# Reshaping an antibody interface on a Methanocella DUF2769 protein

A single alanine, set between a proline and a glycine, lies at the centre of this site, and both chains of the antibody Fv converge on it. The target is a DUF2769 domain-containing protein from Methanocella, possibly just one domain of it. Every structure here is a model, and the effects on binding are predicted from those models rather than measured.

Target sequence: MATPQENDENYNACICNGCPSFPGNDKKLYCARGKSDKKIVMEGCICPAGCPVYAQHKLRDMYYCINGKAK

Starting Fv: VH: QVQLQQSGPGLVKPSQTLSLTCGISGDSISSISNYWNWLRQSPSRGLEWLGRTFYFGEWLNDYAVSMKSRITINPDTSRNQFSLQLNSVTPEDTAVYYCARINPKLGRDNRVAFDVWGRGTLVTVSS VL: QSVLTQPPSASGTPGQRVTISCSGSSSIIGVFFVNWYQQVPGKPPKLLIYYSKKRTSGVSDRFSGSKSGTSASLAISGLQSEDEADYYCEAFDPKEYSYVFGGGTKLTVL

In silico complex, binder last:
């Protein structure tokens, strides 16, 4: 399990901006950059099912937008 | 328009390897973040996801836990296709096999869902 | 051993509203979204609803999806004979790290 780095490859592959729980007009790549500064309404997490950054780094947690960086 | 074309034999003997191929038209297998999946459907087990291959910096595979010991999914970038090999088949592996795509970058709302399916290939495992 | 449970059948007459349920655990349906597929006999599944309630392009607004707690629902209003098909829910199971499907519901239009 590797911690995702804050780089262009990961940012461009990140799909957080399409997530049902995305708060709109916010940063992405929460697994590398830390939790959102906005209030998140939990309407579903796309990370385990669809995020290539999640899959490549073999992450196992979810809702990084609420819980913070992957460890 | 993306289409998936499946090919492979419809009859396989027990203990042999089931091999199927899925050709892709209208999209590239190397498109970053597209997931290329195999599934199957039988009356006894319903729809089952078997595994996927995808490209992100490298070729990666994920397999259903129940299938890991017998399954291989390989991309073939030169032919724009991907394959399924399932070893040591038994009659319980008789099913209609499908290839399908997940494209998380489709449209404004990234869609984590099987949006394009092949027509299906009935594979019967019998002596 | 489907982690998503659907009724095996449902029925209605033309013009009626029908709902099809999909039940799971809070660790699956409570955390993740649910997708819905329609399958006409002899054809592959077709995506109808993604992210619990969003319709794909070309799907009639007679189809709607919802999710609450450990259950998701597909509703079909104004039932028509061409709606006769099998319907499957799908979600991600983090324990198995895999996509899982309900057992399917055969909808009959009487």

Numbering is sequential along each chain. Antibody residues are marked VH or VL, and unmarked residues belong to the target.

The central alanine is Ala49. VH Arg52 and VL Tyr99 hydrogen-bond to its backbone, while VH Val112 and VL Phe92 enclose it. Farther out, CDR-H2 meets the helix carrying Ala55 and Gln56, CDR-H3 reaches Ile15, and CDR-L1 lies against Cys45, Met62 and Tyr63. Each variant is built on the best design so far, the working design, and compared with it.

## 1. VH p.Val112Met and VL p.Val31Ile

With VH p.Val112Met and VL p.Val31Ile, predicted binding is sharply reduced. In CDR-H3, the methionine touches Ile46, Ala49 and Gly50 just as the valine does, so its length adds no partner. In CDR-L1, the isoleucine keeps Met62 and the backbone hydrogen bond to Tyr63, but loses the packing against Tyr63 and the main-chain bond with Cys45. Central crowding or a loosened CDR-L1 could be responsible, and neither change is kept.

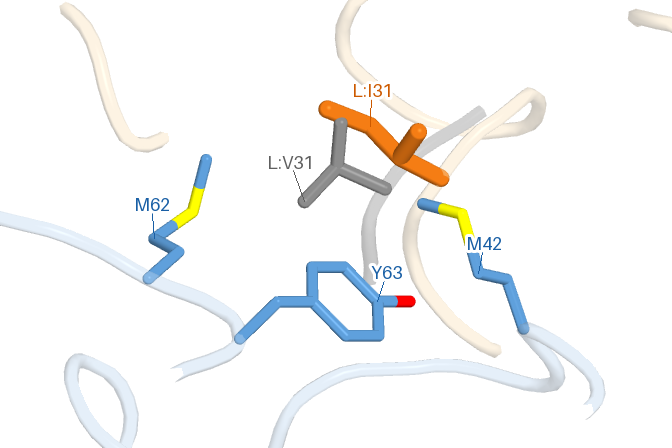
VL p.Val31Ile beside Met42, Met62 and Tyr63, with the old side chain gray, the new one orange and target residues blue. Throughout, dashed lines are the polar contacts of just the one model drawn; the description keeps to bonds found in a majority of the models.

## 2. VH p.Leu60Phe

VH p.Leu60Phe reduces predicted binding. Both side chains at this CDR-H2 position rest against Gln56, but with the phenylalanine present, VH Phe56 loses its backbone hydrogen bond to that glutamine. The rigid ring may fit less comfortably beside the helix, so the leucine stays.

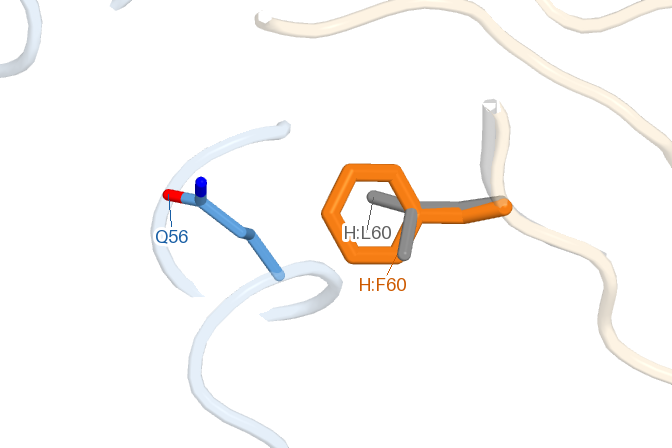
VH p.Leu60Phe next to Gln56.

## 3. VH p.Phe54Met and VL p.Phe32Tyr

Pairing VH p.Phe54Met with VL p.Phe32Tyr leaves predicted binding essentially unchanged. The CDR-H2 methionine trades Ala55 for Pro52, and VH Leu60 takes over Ala55. In CDR-L1, the tyrosine covers Cys45, Pro48 and Met62 as the phenylalanine does, with no new bond from its hydroxyl. This looks like an even exchange of nonpolar contacts, and the working design stands.

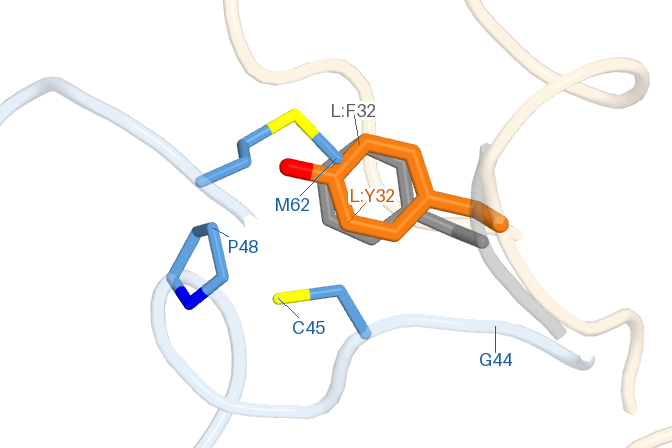
VL p.Phe32Tyr among Gly44, Cys45, Pro48 and Met62.

## 4. VH p.Phe56Gly and VL p.Phe92Leu

Predicted binding is reduced by VH p.Phe56Gly together with VL p.Phe92Leu. The CDR-H2 ring spans Glu9, Ala13, Pro52, Val53 and Gln56, whereas glycine retains only the backbone bond to Gln56. The CDR-L3 leucine still meets Pro48 and Ala49.

VL Phe33 gains Pro20, but VH Leu60 leaves Gln56 and VH Arg52 loses its bond to Ala49. The damage may therefore extend to the centre of the site, though either change could cause it. Both are dropped.

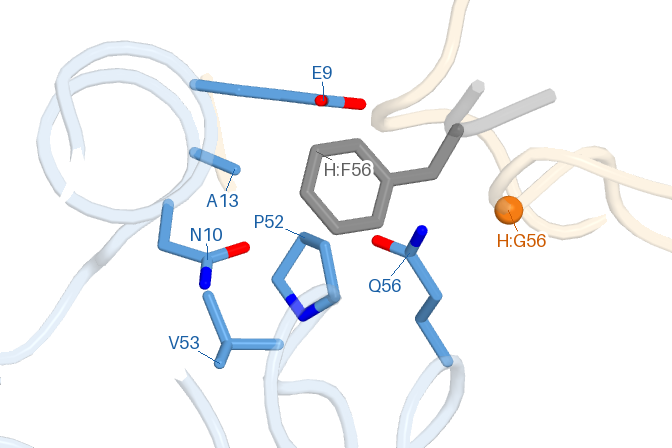
VH p.Phe56Gly with Glu9, Ala13, Pro52, Val53 and Gln56.

## 5. VL p.Tyr97Glu

VL p.Tyr97Glu makes no appreciable difference to predicted binding. The CDR-L3 tyrosine only grazes Pro48, Tyr54, Ala55 and Arg60, while the glutamate forms a salt bridge with Arg60. Meanwhile, VH Phe56 loses its backbone bond to Gln56. A peripheral ion pair competes with water and may bring little net benefit. The tyrosine remains.

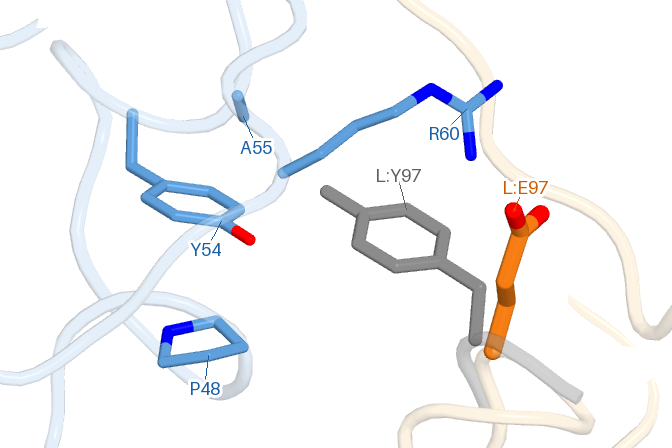
VL p.Tyr97Glu near Pro48, Tyr54, Ala55 and Arg60.

## 6. VH p.Arg108Phe and VL p.Tyr51Trp

The variant carrying VH p.Arg108Phe and VL p.Tyr51Trp has reduced predicted binding. In CDR-H3, an arginine with no stable partner becomes a ring that merely brushes Gly18. In CDR-L2, the tyrosine bridges Pro20 and Ile46, but the tryptophan lies over Gly18, Cys19 and Pro20. Giving up the hydrophobic Ile46 may cost more than is gained, even with a new main-chain bond between VH Asn110 and Gly18. The pair is set aside.

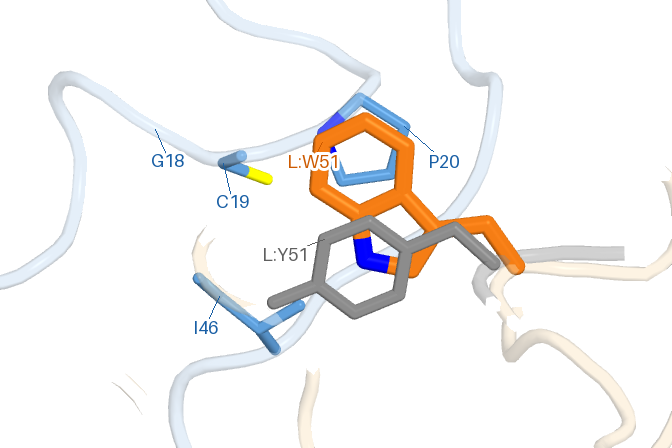
VL p.Tyr51Trp with Gly18, Cys19, Pro20 and Ile46.

## 7. VH p.Asn110Pro

After VH p.Asn110Pro, predicted binding is about the same. The CDR-H3 asparagine hydrogen-bonds to the Ile15 backbone and touches Ile15 and Gly18. Proline, which cannot donate such a bond, keeps only Gly18, while VL Phe33 picks up Pro20. The asparagine's bond seems dispensable, but the change offers no advantage and is not adopted.

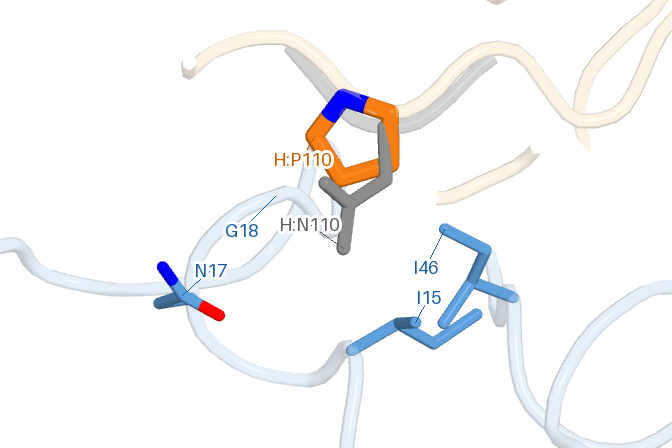
VH p.Asn110Pro near Ile15, Asn17, Gly18 and Ile46.

## 8. VH p.Phe56Asn

VH p.Phe56Asn leaves predicted binding effectively unchanged. The asparagine gives up Glu9, Ala13 and Val53 but holds Pro52 and Gln56. It preserves the backbone bond to Gln56 and adds a side-chain bond, and VH Glu58 now bonds to that glutamine too. Polar contacts apparently compensate for the missing ring, an option the glycine of variant 4 lacks. The working design keeps its phenylalanine.

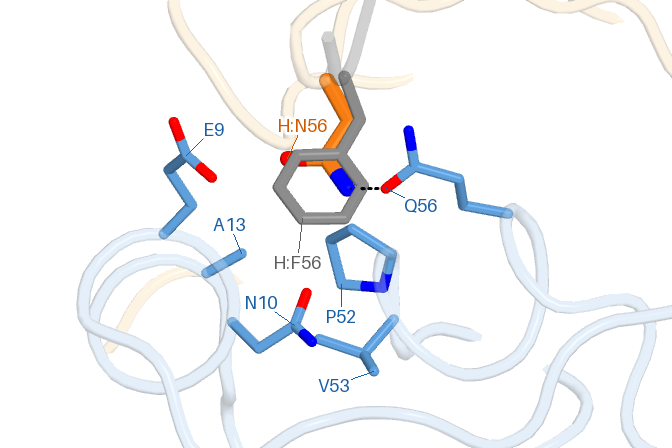
VH p.Phe56Asn with Glu9, Ala13, Pro52, Val53 and Gln56.

## 9. VH p.Leu106Pro and VL p.Val31Leu

With VH p.Leu106Pro and VL p.Val31Leu, predicted binding is improved. The CDR-H3 leucine has no consistent contact, whereas the proline settles against Ile15 and Asn17 and may also stiffen the loop. In CDR-L1, leucine preserves the valine's backbone bonds to Cys45 and Tyr63 and its packing with Met62 and Tyr63. The proline supplies the visible new contacts, but neither change is tested alone, so the credit belongs to the pair. Both enter the working design.

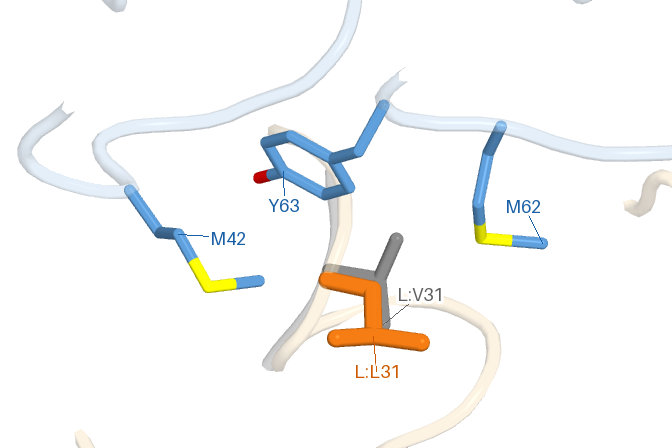
VL p.Val31Leu beside Met42, Met62 and Tyr63.

## 10. VH p.Tyr35Arg and VL p.Leu31Ile

Combining VH p.Tyr35Arg and VL p.Leu31Ile reduces predicted binding. The CDR-H1 tyrosine lies against Gly50 and bonds to the backbones of Gly50 and Cys51. Arginine keeps the Gly50 bond but shifts its packing to Pro52, bringing a charge to a largely nonpolar patch. The isoleucine this time retains all the leucine's contacts.

Elsewhere, VH Phe54 gains Pro52, VL Phe33 gains Gly44 and VL Pro94 gains Met62, so the contacts do not readily explain the decline. Neither change is retained.

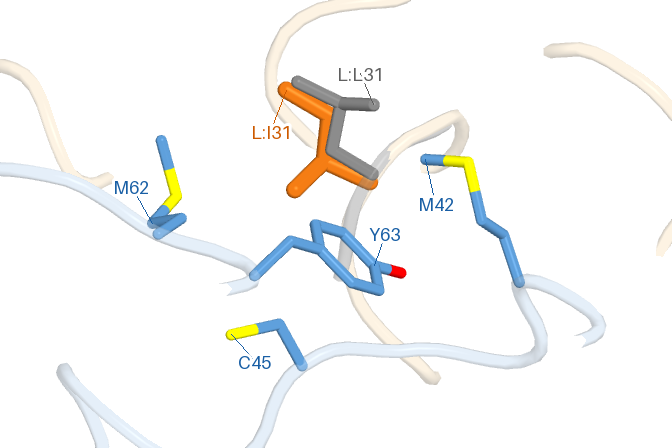
VL p.Leu31Ile with Met42, Cys45, Met62 and Tyr63.

## 11. VL p.Phe32Gly

VL p.Phe32Gly improves predicted binding. The CDR-L1 ring covers Cys45, Pro48 and Met62, while glycine only skims Glu43, Gly44, Cys45 and Met62. However, neighbouring VL Phe33 now reaches Ala49 and VH Glu58 bonds to Gln56, although VH Tyr35 loses its bond to Cys51.

Removing the ring may let the loop seat better, which would also fit the lack of gain with the similarly bulky tyrosine in variant 3. The glycine joins the working design.

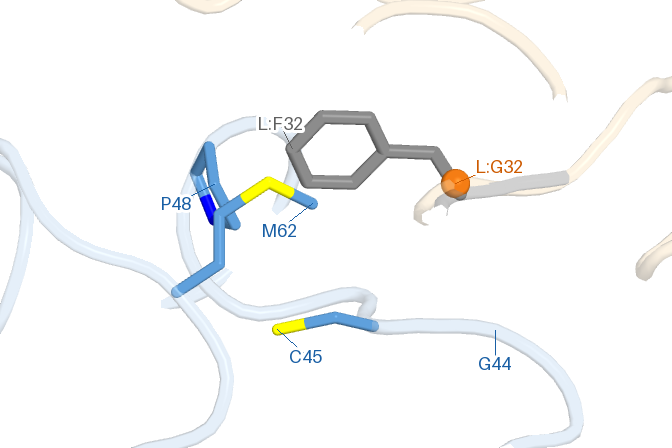
VL p.Phe32Gly among Gly44, Cys45, Pro48 and Met62.

## 12. VH p.Tyr35Trp and VH p.Gly57Phe

Predicted binding is roughly unchanged with VH p.Tyr35Trp and VH p.Gly57Phe. The tryptophan exchanges the Gly50 hydrogen bond for broader coverage of Gly50, Cys51 and Pro52. In CDR-H2, the phenylalanine leans on Glu9, which the glycine scarcely reaches. At the same time, VH Phe54 moves from Ala55 to Pro52, VH Ser33 leaves Pro52 and VH Pro104 leaves Ile15. The added bulk seems mainly to redistribute contacts, and the pair is not kept.

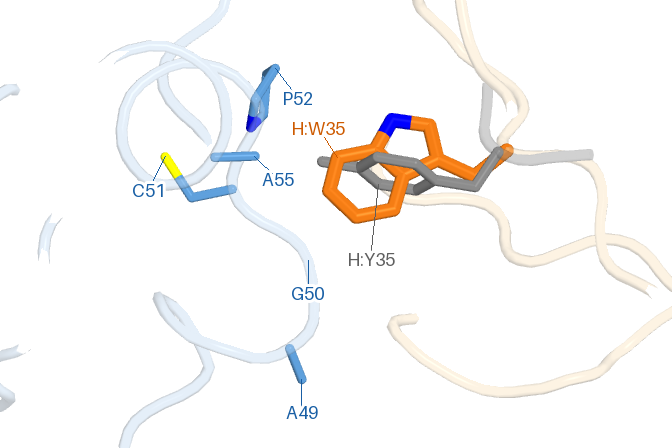
VH p.Tyr35Trp with Ala49, Gly50, Cys51, Pro52 and Ala55.

## 13. VH p.Ser33Gly

VH p.Ser33Gly has no clear effect on predicted binding. The CDR-H1 serine's contact with Pro52 fades to a light touch, and the bond from VH Glu58 to Gln56 disappears. Neither interaction appears essential. The serine stays.

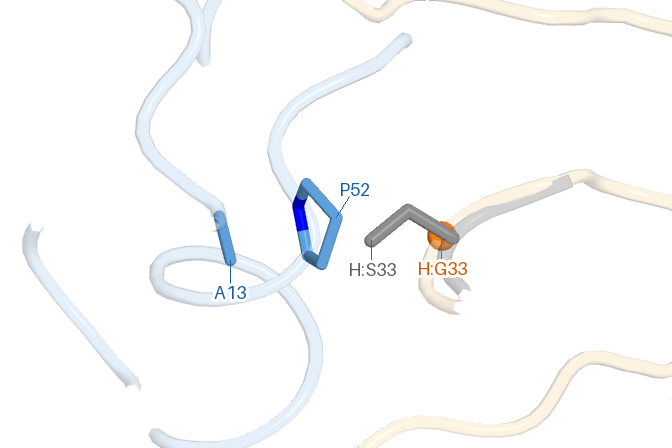
VH p.Ser33Gly near Ala13 and Pro52.

## 14. VH p.Leu60Ser and VH p.Val112Asn

Together, VH p.Leu60Ser and VH p.Val112Asn reduce predicted binding. The serine no longer reaches Gln56, and VH Glu58 also loses its bond there. The asparagine keeps Ala49 but surrenders Ile46 and Gly50, placing an amide in a nonpolar spot with no new hydrogen bond. Either loss of hydrophobic packing could account for the result, and both changes are discarded.

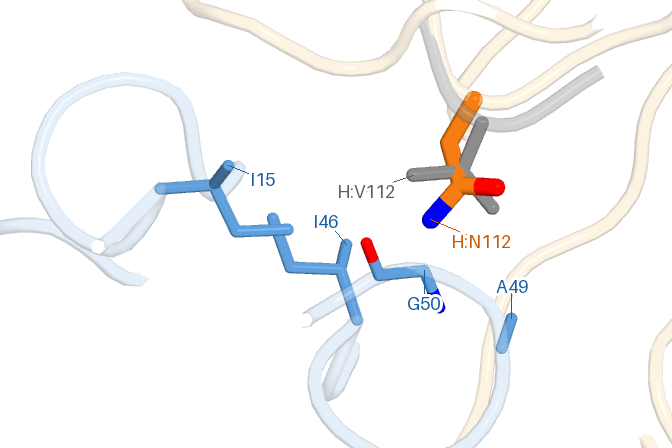
VH p.Val112Asn with Ile15, Ile46, Ala49 and Gly50.

## 15. VH p.Ser33Leu

With VH p.Ser33Leu, predicted binding holds about level. The leucine keeps Pro52 and extends to Ile15, while VL Pro94 gains Pro48. Since glycine, serine and leucine fare alike, this position probably contributes little. The working design is unaltered.

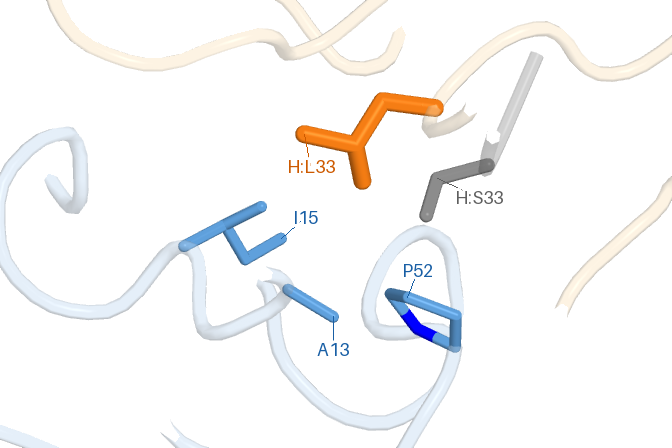
VH p.Ser33Leu near Ala13, Ile15 and Pro52.

## 16. VL p.Leu31Phe and VL p.Tyr51Ile

VL p.Leu31Phe plus VL p.Tyr51Ile gives reduced predicted binding. The phenylalanine preserves the leucine's contacts and adds Met42, and the isoleucine still meets Pro20 and Ile46. The losses lie elsewhere: the CDR-L2 salt bridge from VL Lys53 to Glu43 breaks, and VH Ser33 leaves Pro52. The altered shapes may shift how the light chain sits, though the two effects cannot be separated. Neither change goes forward.

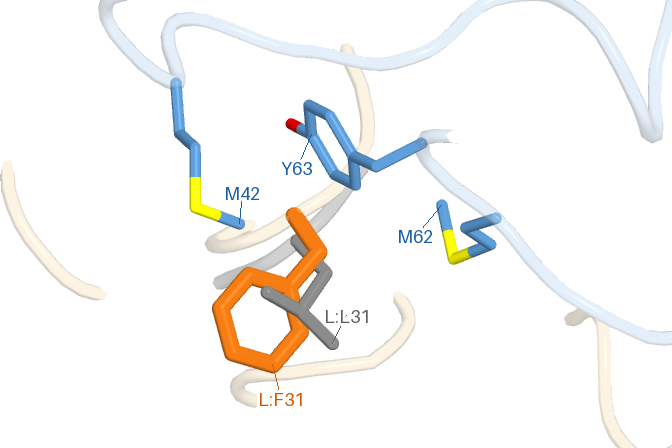
VL p.Leu31Phe beside Met42, Met62 and Tyr63.

## 17. VH p.Tyr35Thr

Predicted binding is practically unchanged by VH p.Tyr35Thr. The short threonine loses both the packing and the hydrogen bond at Gly50, and finds no lasting partner. The tyrosine thus seems to contribute less than its contacts suggest, consistent with the tolerance of tryptophan in variant 12. It nevertheless stays, as nothing is gained.

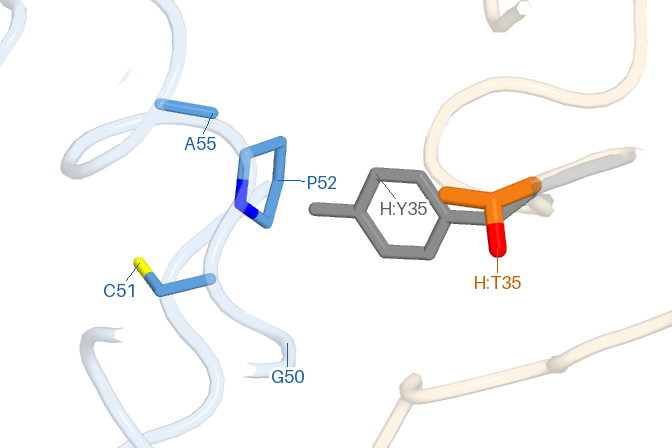
VH p.Tyr35Thr with Gly50, Cys51, Pro52 and Ala55.

## The final design

The best design overall is variant 11, carrying VH p.Leu106Pro, VL p.Val31Leu and VL p.Phe32Gly. Its predicted binding is greatly improved over the start, and its interface is modelled with confidence.

Final Fv: VH: QVQLQQSGPGLVKPSQTLSLTCGISGDSISSISNYWNWLRQSPSRGLEWLGRTFYFGEWLNDYAVSMKSRITINPDTSRNQFSLQLNSVTPEDTAVYYCARINPKPGRDNRVAFDVWGRGTLVTVSS VL: QSVLTQPPSASGTPGQRVTISCSGSSSIIGLGFVNWYQQVPGKPPKLLIYYSKKRTSGVSDRFSGSKSGTSASLAISGLQSEDEADYYCEAFDPKEYSYVFGGGTKLTVL

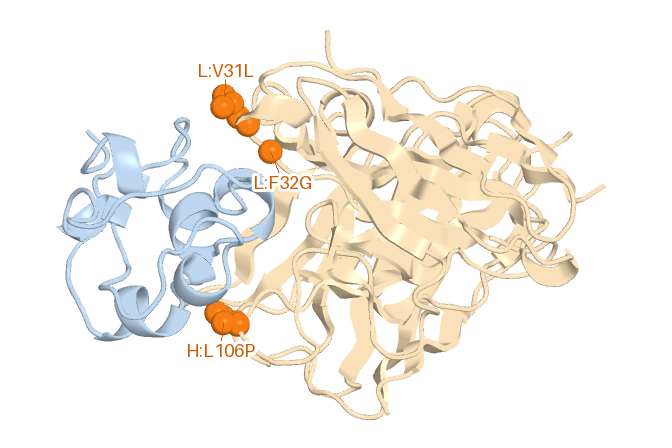
The whole final complex, with the target pale blue, the binder pale orange and side chains that differ from the start as orange spheres.

## What this target wants

The predictions favor a snug nonpolar fit around Ile46, Pro48, Ala49 and Gly50. VH Val112, VL Phe33 and VL Phe92 provide it, while VH Arg52 and VL Tyr99 hydrogen-bond to the Ala49 backbone. Those last two and VL Phe33 are never varied, so their importance is inferred from the structure.

Around this core, the models favor glycine at VL position 32, and leucine at VL position 31 paired with proline at VH position 106. They also support keeping VL Tyr51 across Pro20 and Ile46, and VH Leu60 against Gln56. VH position 56 accepts either a broad ring or an amide that bonds to Gln56. VH positions 33, 35 and 110 and VL position 97 tolerate quite different side chains without gain.

The clearest thing to avoid is phenylalanine at VH position 60, which reduces predicted binding on its own. Other warnings come from paired changes and are less certain: a longer or polar residue at VH position 112, arginine at VH position 35, glycine at VH position 56, isoleucine or phenylalanine at VL position 31, and tryptophan or isoleucine at VL position 51. Across this site, the predictions favor side chains that let the loops sit well over those that simply add bulk.